Side-chain changes in a nanobody designed against an AcrR family regulator

The starting design is a nanobody that lies across a largely helical surface of an AcrR family transcriptional regulator from Pseudonocardiaceae. All structures and binding effects described here are predictions; nothing has been measured.

Target sequence: MDARSQGLGRPREPDIDQRLLVATRELLAEVGYARLTVDAVAGRAGAGKAAIYRRYASRTELIYAALFADPALLHRADVVDTGSLAGDLSAEAADLLALFGDPVAQAAVPGLLVDLAADSAFAERARDVYVGANLADYAEYLRRERARRGVHRLGPGDDPRLLHAVLAGTVYAWVGMLRWEPQADLAERLGVLVAAGVTAGPATPIPDELR

Starting nanobody: QVQLQESGGGLVQAGGSLRLSCAASGNISSILVTGWYRQAPGKERELVASISILDKTRYADSVKGRFTISRDNAKNTVYLQMNSLKPEDTAVYYCAALTISGFLRGGAGRSGYDYWGQGTQVTVSS

Predicted complex (target, then binder):
Amino acid sequence: MDARSQGLGRPREPDIDQRLLVATRELLAEVGYARLTVDAVAGRAGAGKAAIYRRYASRTELIYAALFADPALLHRADVVDTGSLAGDLSAEAADLLALFGDPVAQAAVPGLLVDLAADSAFAERARDVYVGANLADYAEYLRRERARRGVHRLGPGDDPRLLHAVLAGTVYAWVGMLRWEPQADLAERLGVLVAAGVTAGPATPIPDELR
Amino acid sequence: QVQLQESGGGLVQAGGSLRLSCAASGNISSILVTGWYRQAPGKERELVASISILDKTRYADSVKGRFTISRDNAKNTVYLQMNSLKPEDTAVYYCAALTISGFLRGGAGRSGYDYWGQGTQVTVSS
Repeated sequence: MDARSQGLGRPREPDIDQRLLVATRELLAEVGYARLTVDAVAGRAGAGKAAIYRRYASRTELIYAALFADPALLHRADVVDTGSLAGDLSAEAADLLALFGDPVAQAAVPGLLVDLAADSAFAERARDVYVGANLADYAEYLRRERARRGVHRLGPGDDPRLLHAVLAGTVYAWVGMLRWEPQADLAERLGVLVAAGVTAGPATPIPDELR
Repeated sequence: QVQLQESGGGLVQAGGSLRLSCAASGNISSILVTGWYRQAPGKERELVASISILDKTRYADSVKGRFTISRDNAKNTVYLQMNSLKPEDTAVYYCAALTISGFLRGGAGRSGYDYWGQGTQVTVSS
């Protein structure tokens, strides 16, 4: 009999994939993005660098995976539907506050943004899917509001890219860059503010014969 | 490639319990998040619960306190323990997995799960 059969019934140890992501998250908290190395992650996880590179093409990919291994930071499975643009945008702002206020995200996001700018292949992949998913959500919020009002356009702010940039940029500035405490109603205030901006100015009505 | 096989569905009276299992095979080391979704007739598929490789969990509000998701790494299986079942829980339950490679292609968005099981029927009688 080999030594492995003597281990039956003992508590299971975490697998190497879990150990790699846990070590990455721990090291981000301890030494920060810039000082985190693949060597240090491998050592903490009880693995070799080869195990990391079999799974991740780069340090940047490893950190990106470690950040989003928390389901609370992933996009919703469902498109939010609160019955109003302001409500829908408030829910998006709340999700952005959860993301950018997360301690691991605060440790990683500034460095990830710099590294993604330098790595065009990975950065393009990450931007395409992340932006596409966000834009699809905002496009649906705008489509529903256009339908409720009977218009082709709500006004100059009827632009999914603009909505994403205003909400994400403002939330990141508040909690990520400036480290200001979010007010209890900040998400609601942002949703109301941005929704009002979207509907300001001339709209384009849908002709009755096309409704 | 990852394959997911659900089991444990069936007919149960309201107030009863069921435990669903999702067994994974193939390139299972790549799985980042496993989720349970459900779809009732005439309704859209909705997230019920998910668990990550870090054992972090998420639940739909409608099931919090009644359902528990867990995983057993030795068996490569994720469980959904469903207690205090209601007729409203009647649906086809699907297991889904998000892999590291699908995630790194930017699969963190809506319906970004790479692999889906065939589904198992849960019917809760009044």

Residues are numbered sequentially along each chain, without an antibody numbering scheme. In CDR2, S52 and I53 hydrogen-bond to target A69 and Q18 respectively, while L54 rests against target L21, V22, R25 and A69. In CDR3, L98, F103 and L104 meet target L74, F68 and F122 respectively, and R110 forms a salt bridge with target D137. Framework residues Y37 and L47 cover target A77. Each candidate is made from, and compared with, the current lead, initially this design.

1. With L104→E in CDR3, computed binding goes down sharply. The leucine lies against target F122, whereas the glutamate variant has no reliable placement. A carboxylate probably suits this aromatic neighbor poorly, especially with target E61 nearby.

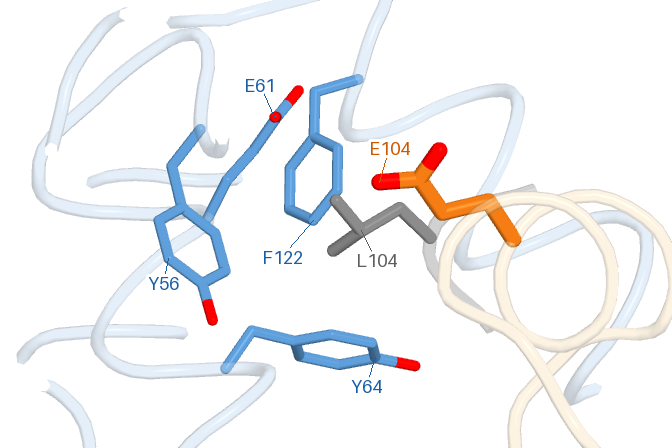
L104→E beside target Y56, E61, Y64 and F122, with the old side chain gray, the new one orange and target residues blue. Throughout, dashed lines are the polar contacts of just the one model drawn; only those that persist from model to model count as bonds in the text.

2. Together, I53→L in CDR2 and R105→A and R110→E in CDR3 score far below the current lead, and the complex is not confidently modelled. I53 had rested on target D17 and L21, and R105 had grazed target R125. Reversing the charge that pairs with target D137 is a plausible cause, but no change is isolated.

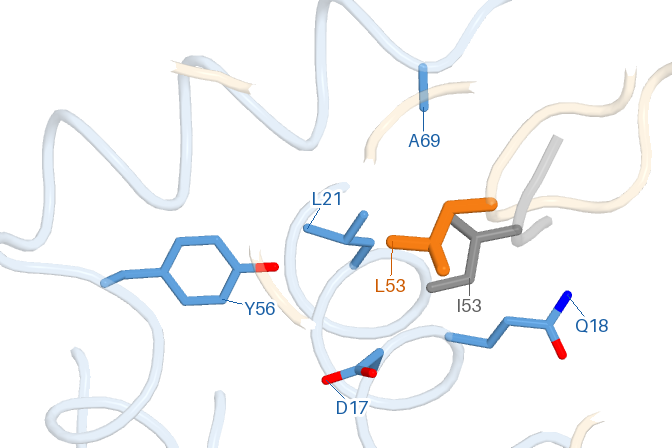
I53→L with target D17, Q18, L21, Y56 and A69.

3. F103→Y in CDR3 is computed to be unfavorable. Either ring contacts target F68, so the contacts do not explain the decline. The added hydroxyl may be awkward in largely nonpolar surroundings.

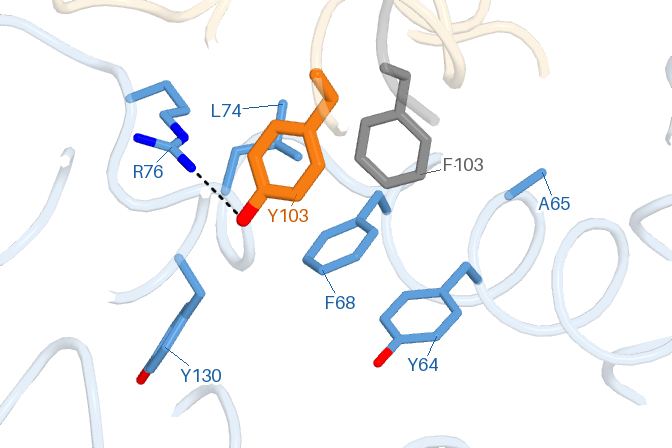
F103→Y among target Y64, A65, F68 and L74.

4. For L104→M, the predicted effect is positive. Methionine keeps target F122, adds target Y64 and A126, and hydrogen-bonds through its backbone to target R125, although binder L54 loses target R25. A flexible nonpolar chain seems to fit where glutamate does not. This candidate becomes the current lead.

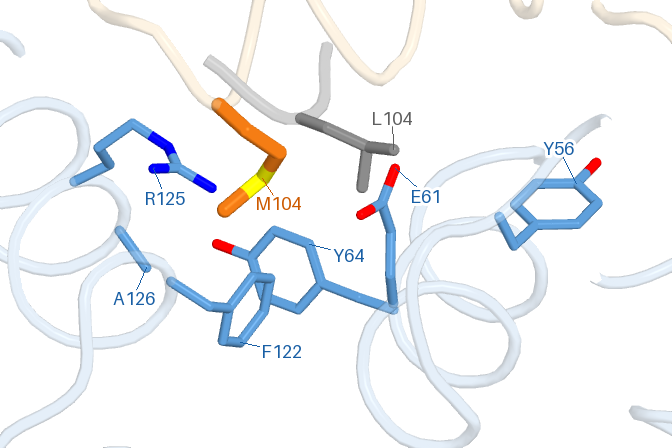
L104→M with target Y64, F122, R125 and A126.

5. Y59→F in CDR2 leaves computed binding essentially unchanged. Tyrosine has no persistent target contact and phenylalanine only brushes target A77, suggesting that the hydroxyl matters little. The change is not kept.

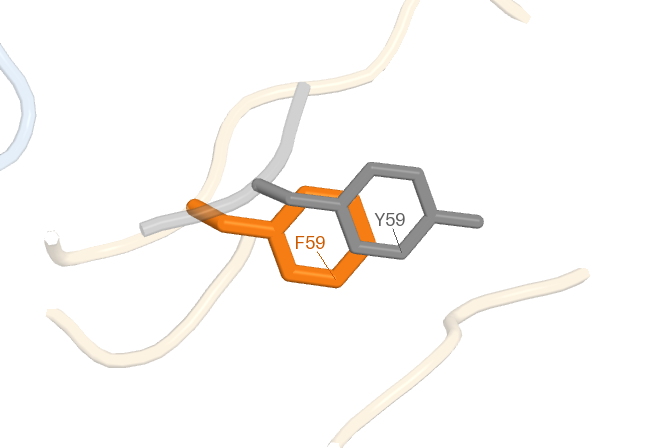
Y59→F, with no target residue close enough to be drawn.

6. The predicted effect of L32→A in CDR1 is strongly negative. Leucine sits against target A65; with alanine, no dependable binding arrangement emerges. A methyl group is probably too short to fill the space against this helix.

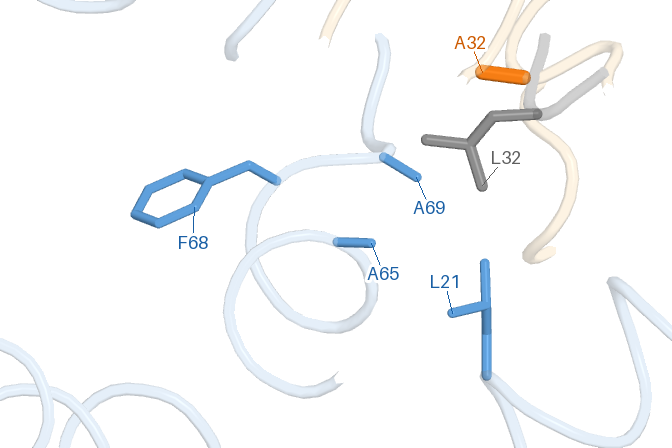
L32→A near target L21, A65, F68 and A69.

7. L98→S in CDR3 scores about level with the current lead and is not retained. Packing against target L74 fades to a light touch, while binder V33 gains target P71 and binder I100 loses target Y56. The leucine appears dispensable here.

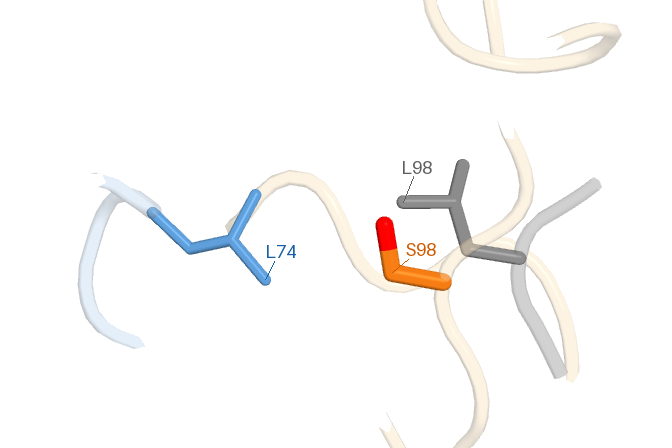
L98→S beside target L74.

8. When S52→Y in CDR2 joins F103→W and M104→Y in CDR3, computed binding falls steeply and the placement becomes uncertain. The original residues contact target A69, V129 and F122 respectively, among others. Three bulkier side chains may crowd the interface, and position 52 loses the serine that hydrogen-bonds to the target backbone, but their effects cannot be separated.

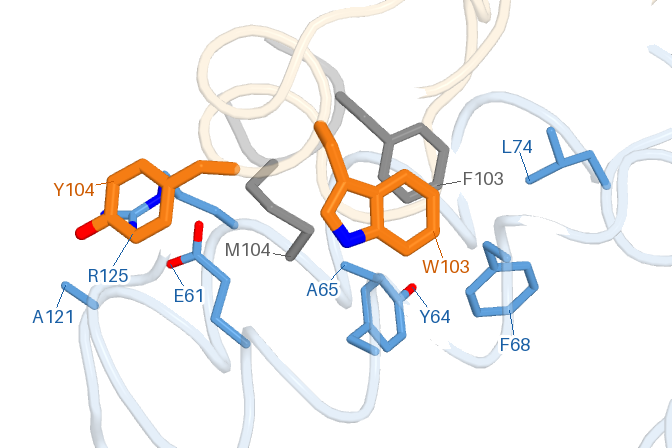
M104→Y and F103→W with target E61, Y64, F68 and R125.

9. L32→D is computed to be highly unfavorable. As with alanine, a leucine that covers target A65 gives way to a variant with no trustworthy pose. Both results suggest a need for nonpolar bulk, and aspartate may also pay for burying its charge.

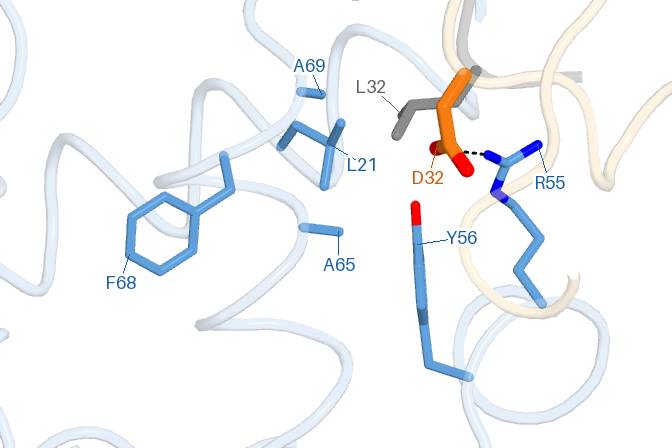
L32→D near target L21, A65, F68 and A69.

10. I100→R in CDR3 scores far below the current lead. Isoleucine nestles among target Y56, E61, Y64 and A65, but the arginine variant cannot be placed with confidence. Despite the nearby acid, this site seems to prefer a compact hydrophobic group to a long cation.

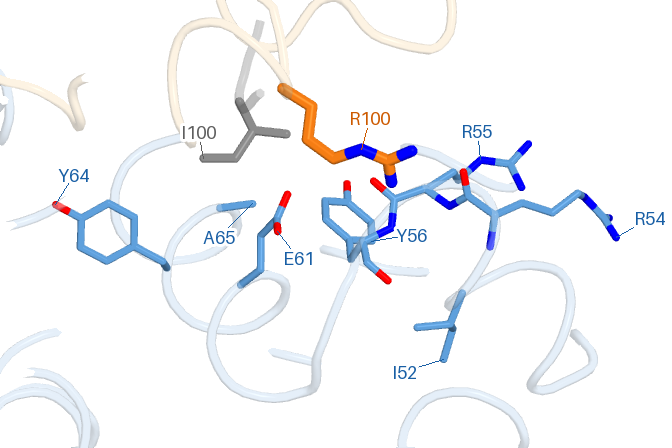
I100→R with target Y56, E61, Y64 and A65.

11. With A108→G in CDR3, computed binding goes up. Alanine has no lasting target contact, and glycine merely skims target R125. The nanobody shifts, with its L54 gaining target Q18 and its I53 losing target L21. These contacts hardly explain the gain, which may reflect greater backbone freedom. The current lead now carries M104 and G108.

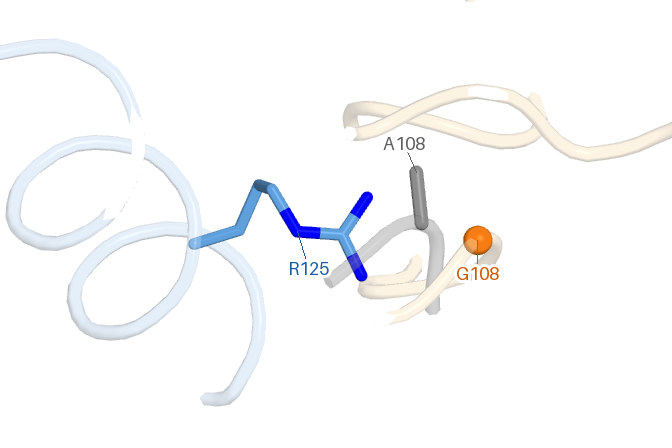
A108→G beside target R125.

12. For I100→L, the predicted effect is strongly negative. Leucine retains target Y56, E61 and A65 but loses Y64, and binder L32 comes away from target A69. Since the two residues are isomers, the site probably depends on the branching of isoleucine as well as its hydrophobicity.

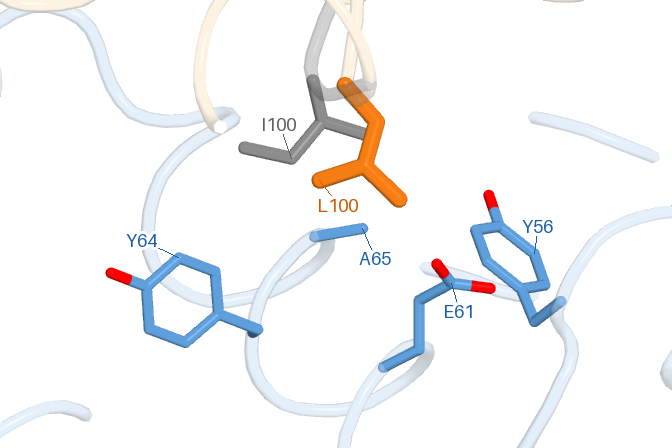
I100→L among target Y56, E61, Y64 and A65.

13. G106→D in CDR3 sends computed binding far down. The glycine backbone hydrogen-bonds to target R125, whereas aspartate holds no stable contact, and binder R58 loses target R76. Aspartate may alter the loop's conformation, and it gains no salt bridge in return.

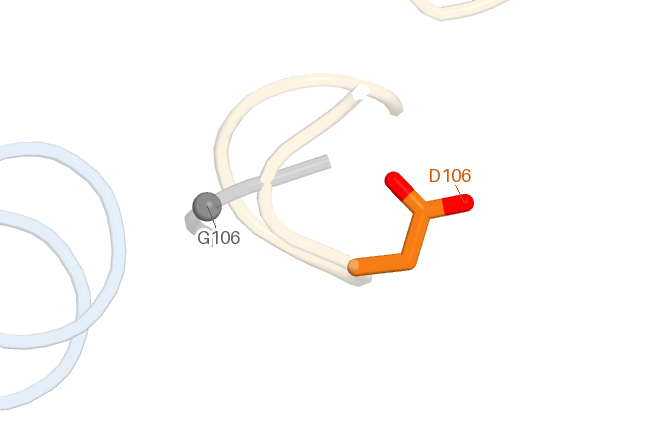
G106→D, with no target residue close enough to be drawn.

14. The combination of L54→Q in CDR2 with I100→V and G112→I in CDR3 scores far below the current lead, with no credible pose. L54 had covered target Q18, L21 and A69, I100 had filled the site at target Y56, and G112 had scarcely reached target R125. Weakened nonpolar packing at 54 and 100 could be responsible, though neither change is tested alone.

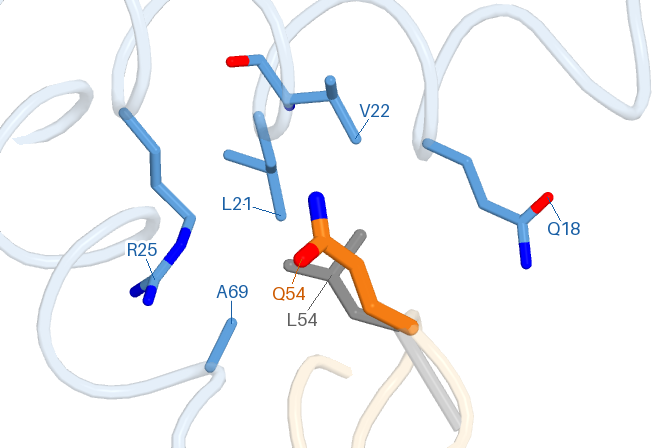
L54→Q with target Q18, L21, V22, R25 and A69.

15. V33→L in CDR1, with M104→L and G106→R in CDR3, is computed to be favorable. The longer L33 packs against target P71, where valine only grazed target F68 and L74. L104 keeps target F122 and trades Y64 for Y56 and E61. R106 lacks glycine's backbone hydrogen bond and only lightly touches target R125 and V129. As the nanobody shifts, its F103 gains target Y64. Improved packing is a reasonable inference, but no single change can take the credit. All three enter the current lead, alongside G108.

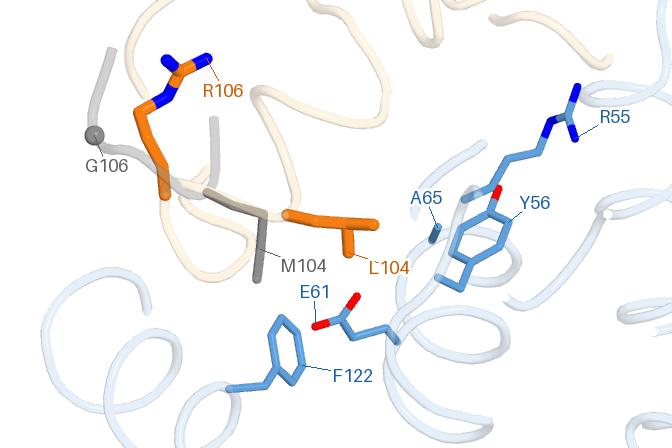
M104→L and G106→R with target R55, Y56, E61, A65 and F122.

16. With G107→W in CDR3, computed binding drops a long way. Tryptophan packs against target Y64, L116, F122, A126 and V129, a region glycine barely reaches. However, the pose moves, binder R105 loses its backbone hydrogen bond to target R125, and binder R58 loses its packing on target P71. The large ring seems to gain contact at the expense of the surrounding fit.

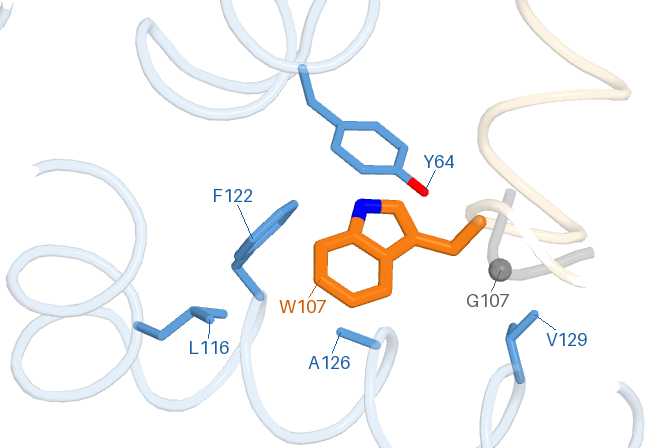
G107→W among target Y64, L116, F122, A126 and V129.

17. S29→R in CDR1, combined with F103→Q and R105→Q in CDR3, has a large negative predicted effect. Serine only skirts target D15 and D17, while arginine comes close to the like-charged target R55. Q103 abandons target Y64, A65, F68 and L74 for V129, although Q105 preserves the backbone bond to target R125. Repulsion and lost aromatic packing may both contribute in the shifted pose.

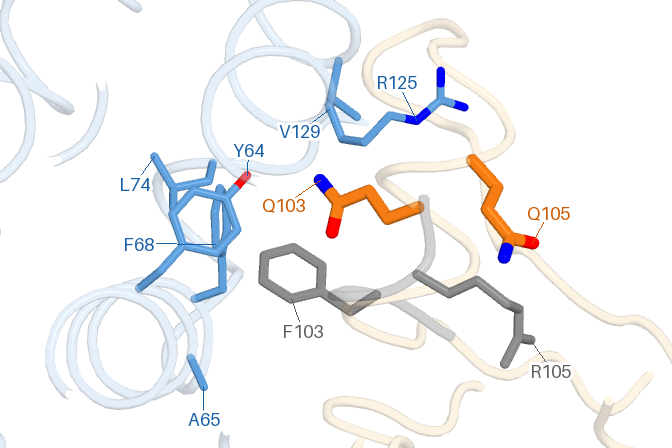
F103→Q and R105→Q with target Y64, F68, L74, R125 and V129.

18. L104→Q, R106→K and G108→S, all in CDR3, together score far below the current lead. The pose shifts, and Q104 leaves target Y56, E61 and F122 for R125 and V129. K106 and S108 lose even the faint contacts of their predecessors. A polar residue at 104 echoes the glutamate result, but the other changes may share the responsibility.

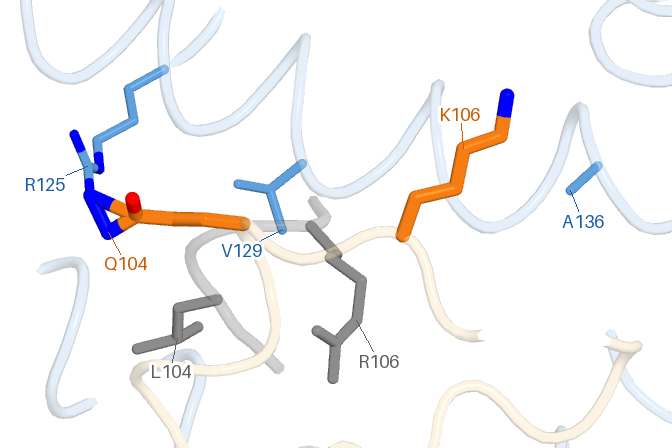
L104→Q and R106→K with target R125, V129 and A136.

The best design overall is candidate 15, which scores far above the start and has a confidently predicted interface. It carries V33→L, G106→R and A108→G, with position 104 back at leucine.

Final nanobody: QVQLQESGGGLVQAGGSLRLSCAASGNISSILLTGWYRQAPGKERELVASISILDKTRYADSVKGRFTISRDNAKNTVYLQMNSLKPEDTAVYYCAALTISGFLRRGGGRSGYDYWGQGTQVTVSS

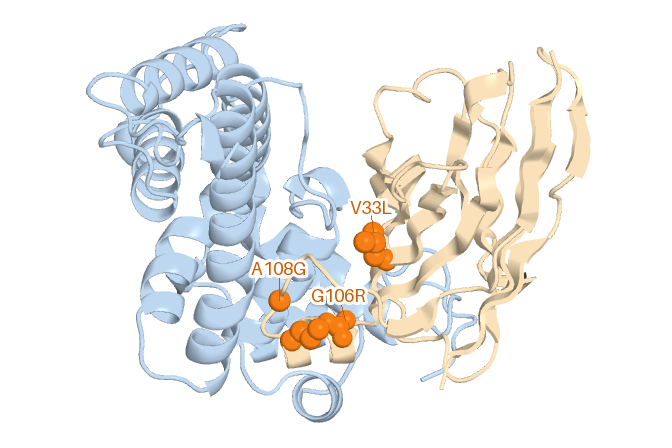
The whole final complex, with the target pale blue, the binder pale orange and side chains that differ from the start as orange spheres.

For this target, the predictions favor closely fitted nonpolar side chains: leucine at binder position 32 against the helix bearing target A65 and A69, isoleucine at 100 against target Y56, phenylalanine at 103 against target Y64 and F68, and leucine or methionine at 104 against target F122. They also favor glycine at 107 and 108. L33 and R106 are supported only as part of a combination.

The final model further uses binder S52, I53 and R58 for hydrogen bonds to target A69, Q18 and P71 respectively, L54 for packing on target L21, and R110 for the salt bridge to target D137, although none of these is tested alone. Binder positions 59 and 98 tolerate the changes tried. The predictions argue against charge at 32, 100 or 104, alanine at 32, aspartate at 106 and tryptophan at 107. Even the conservative I100→L and F103→Y lower computed binding, so this surface appears to demand the exact shape as well as suitable chemistry.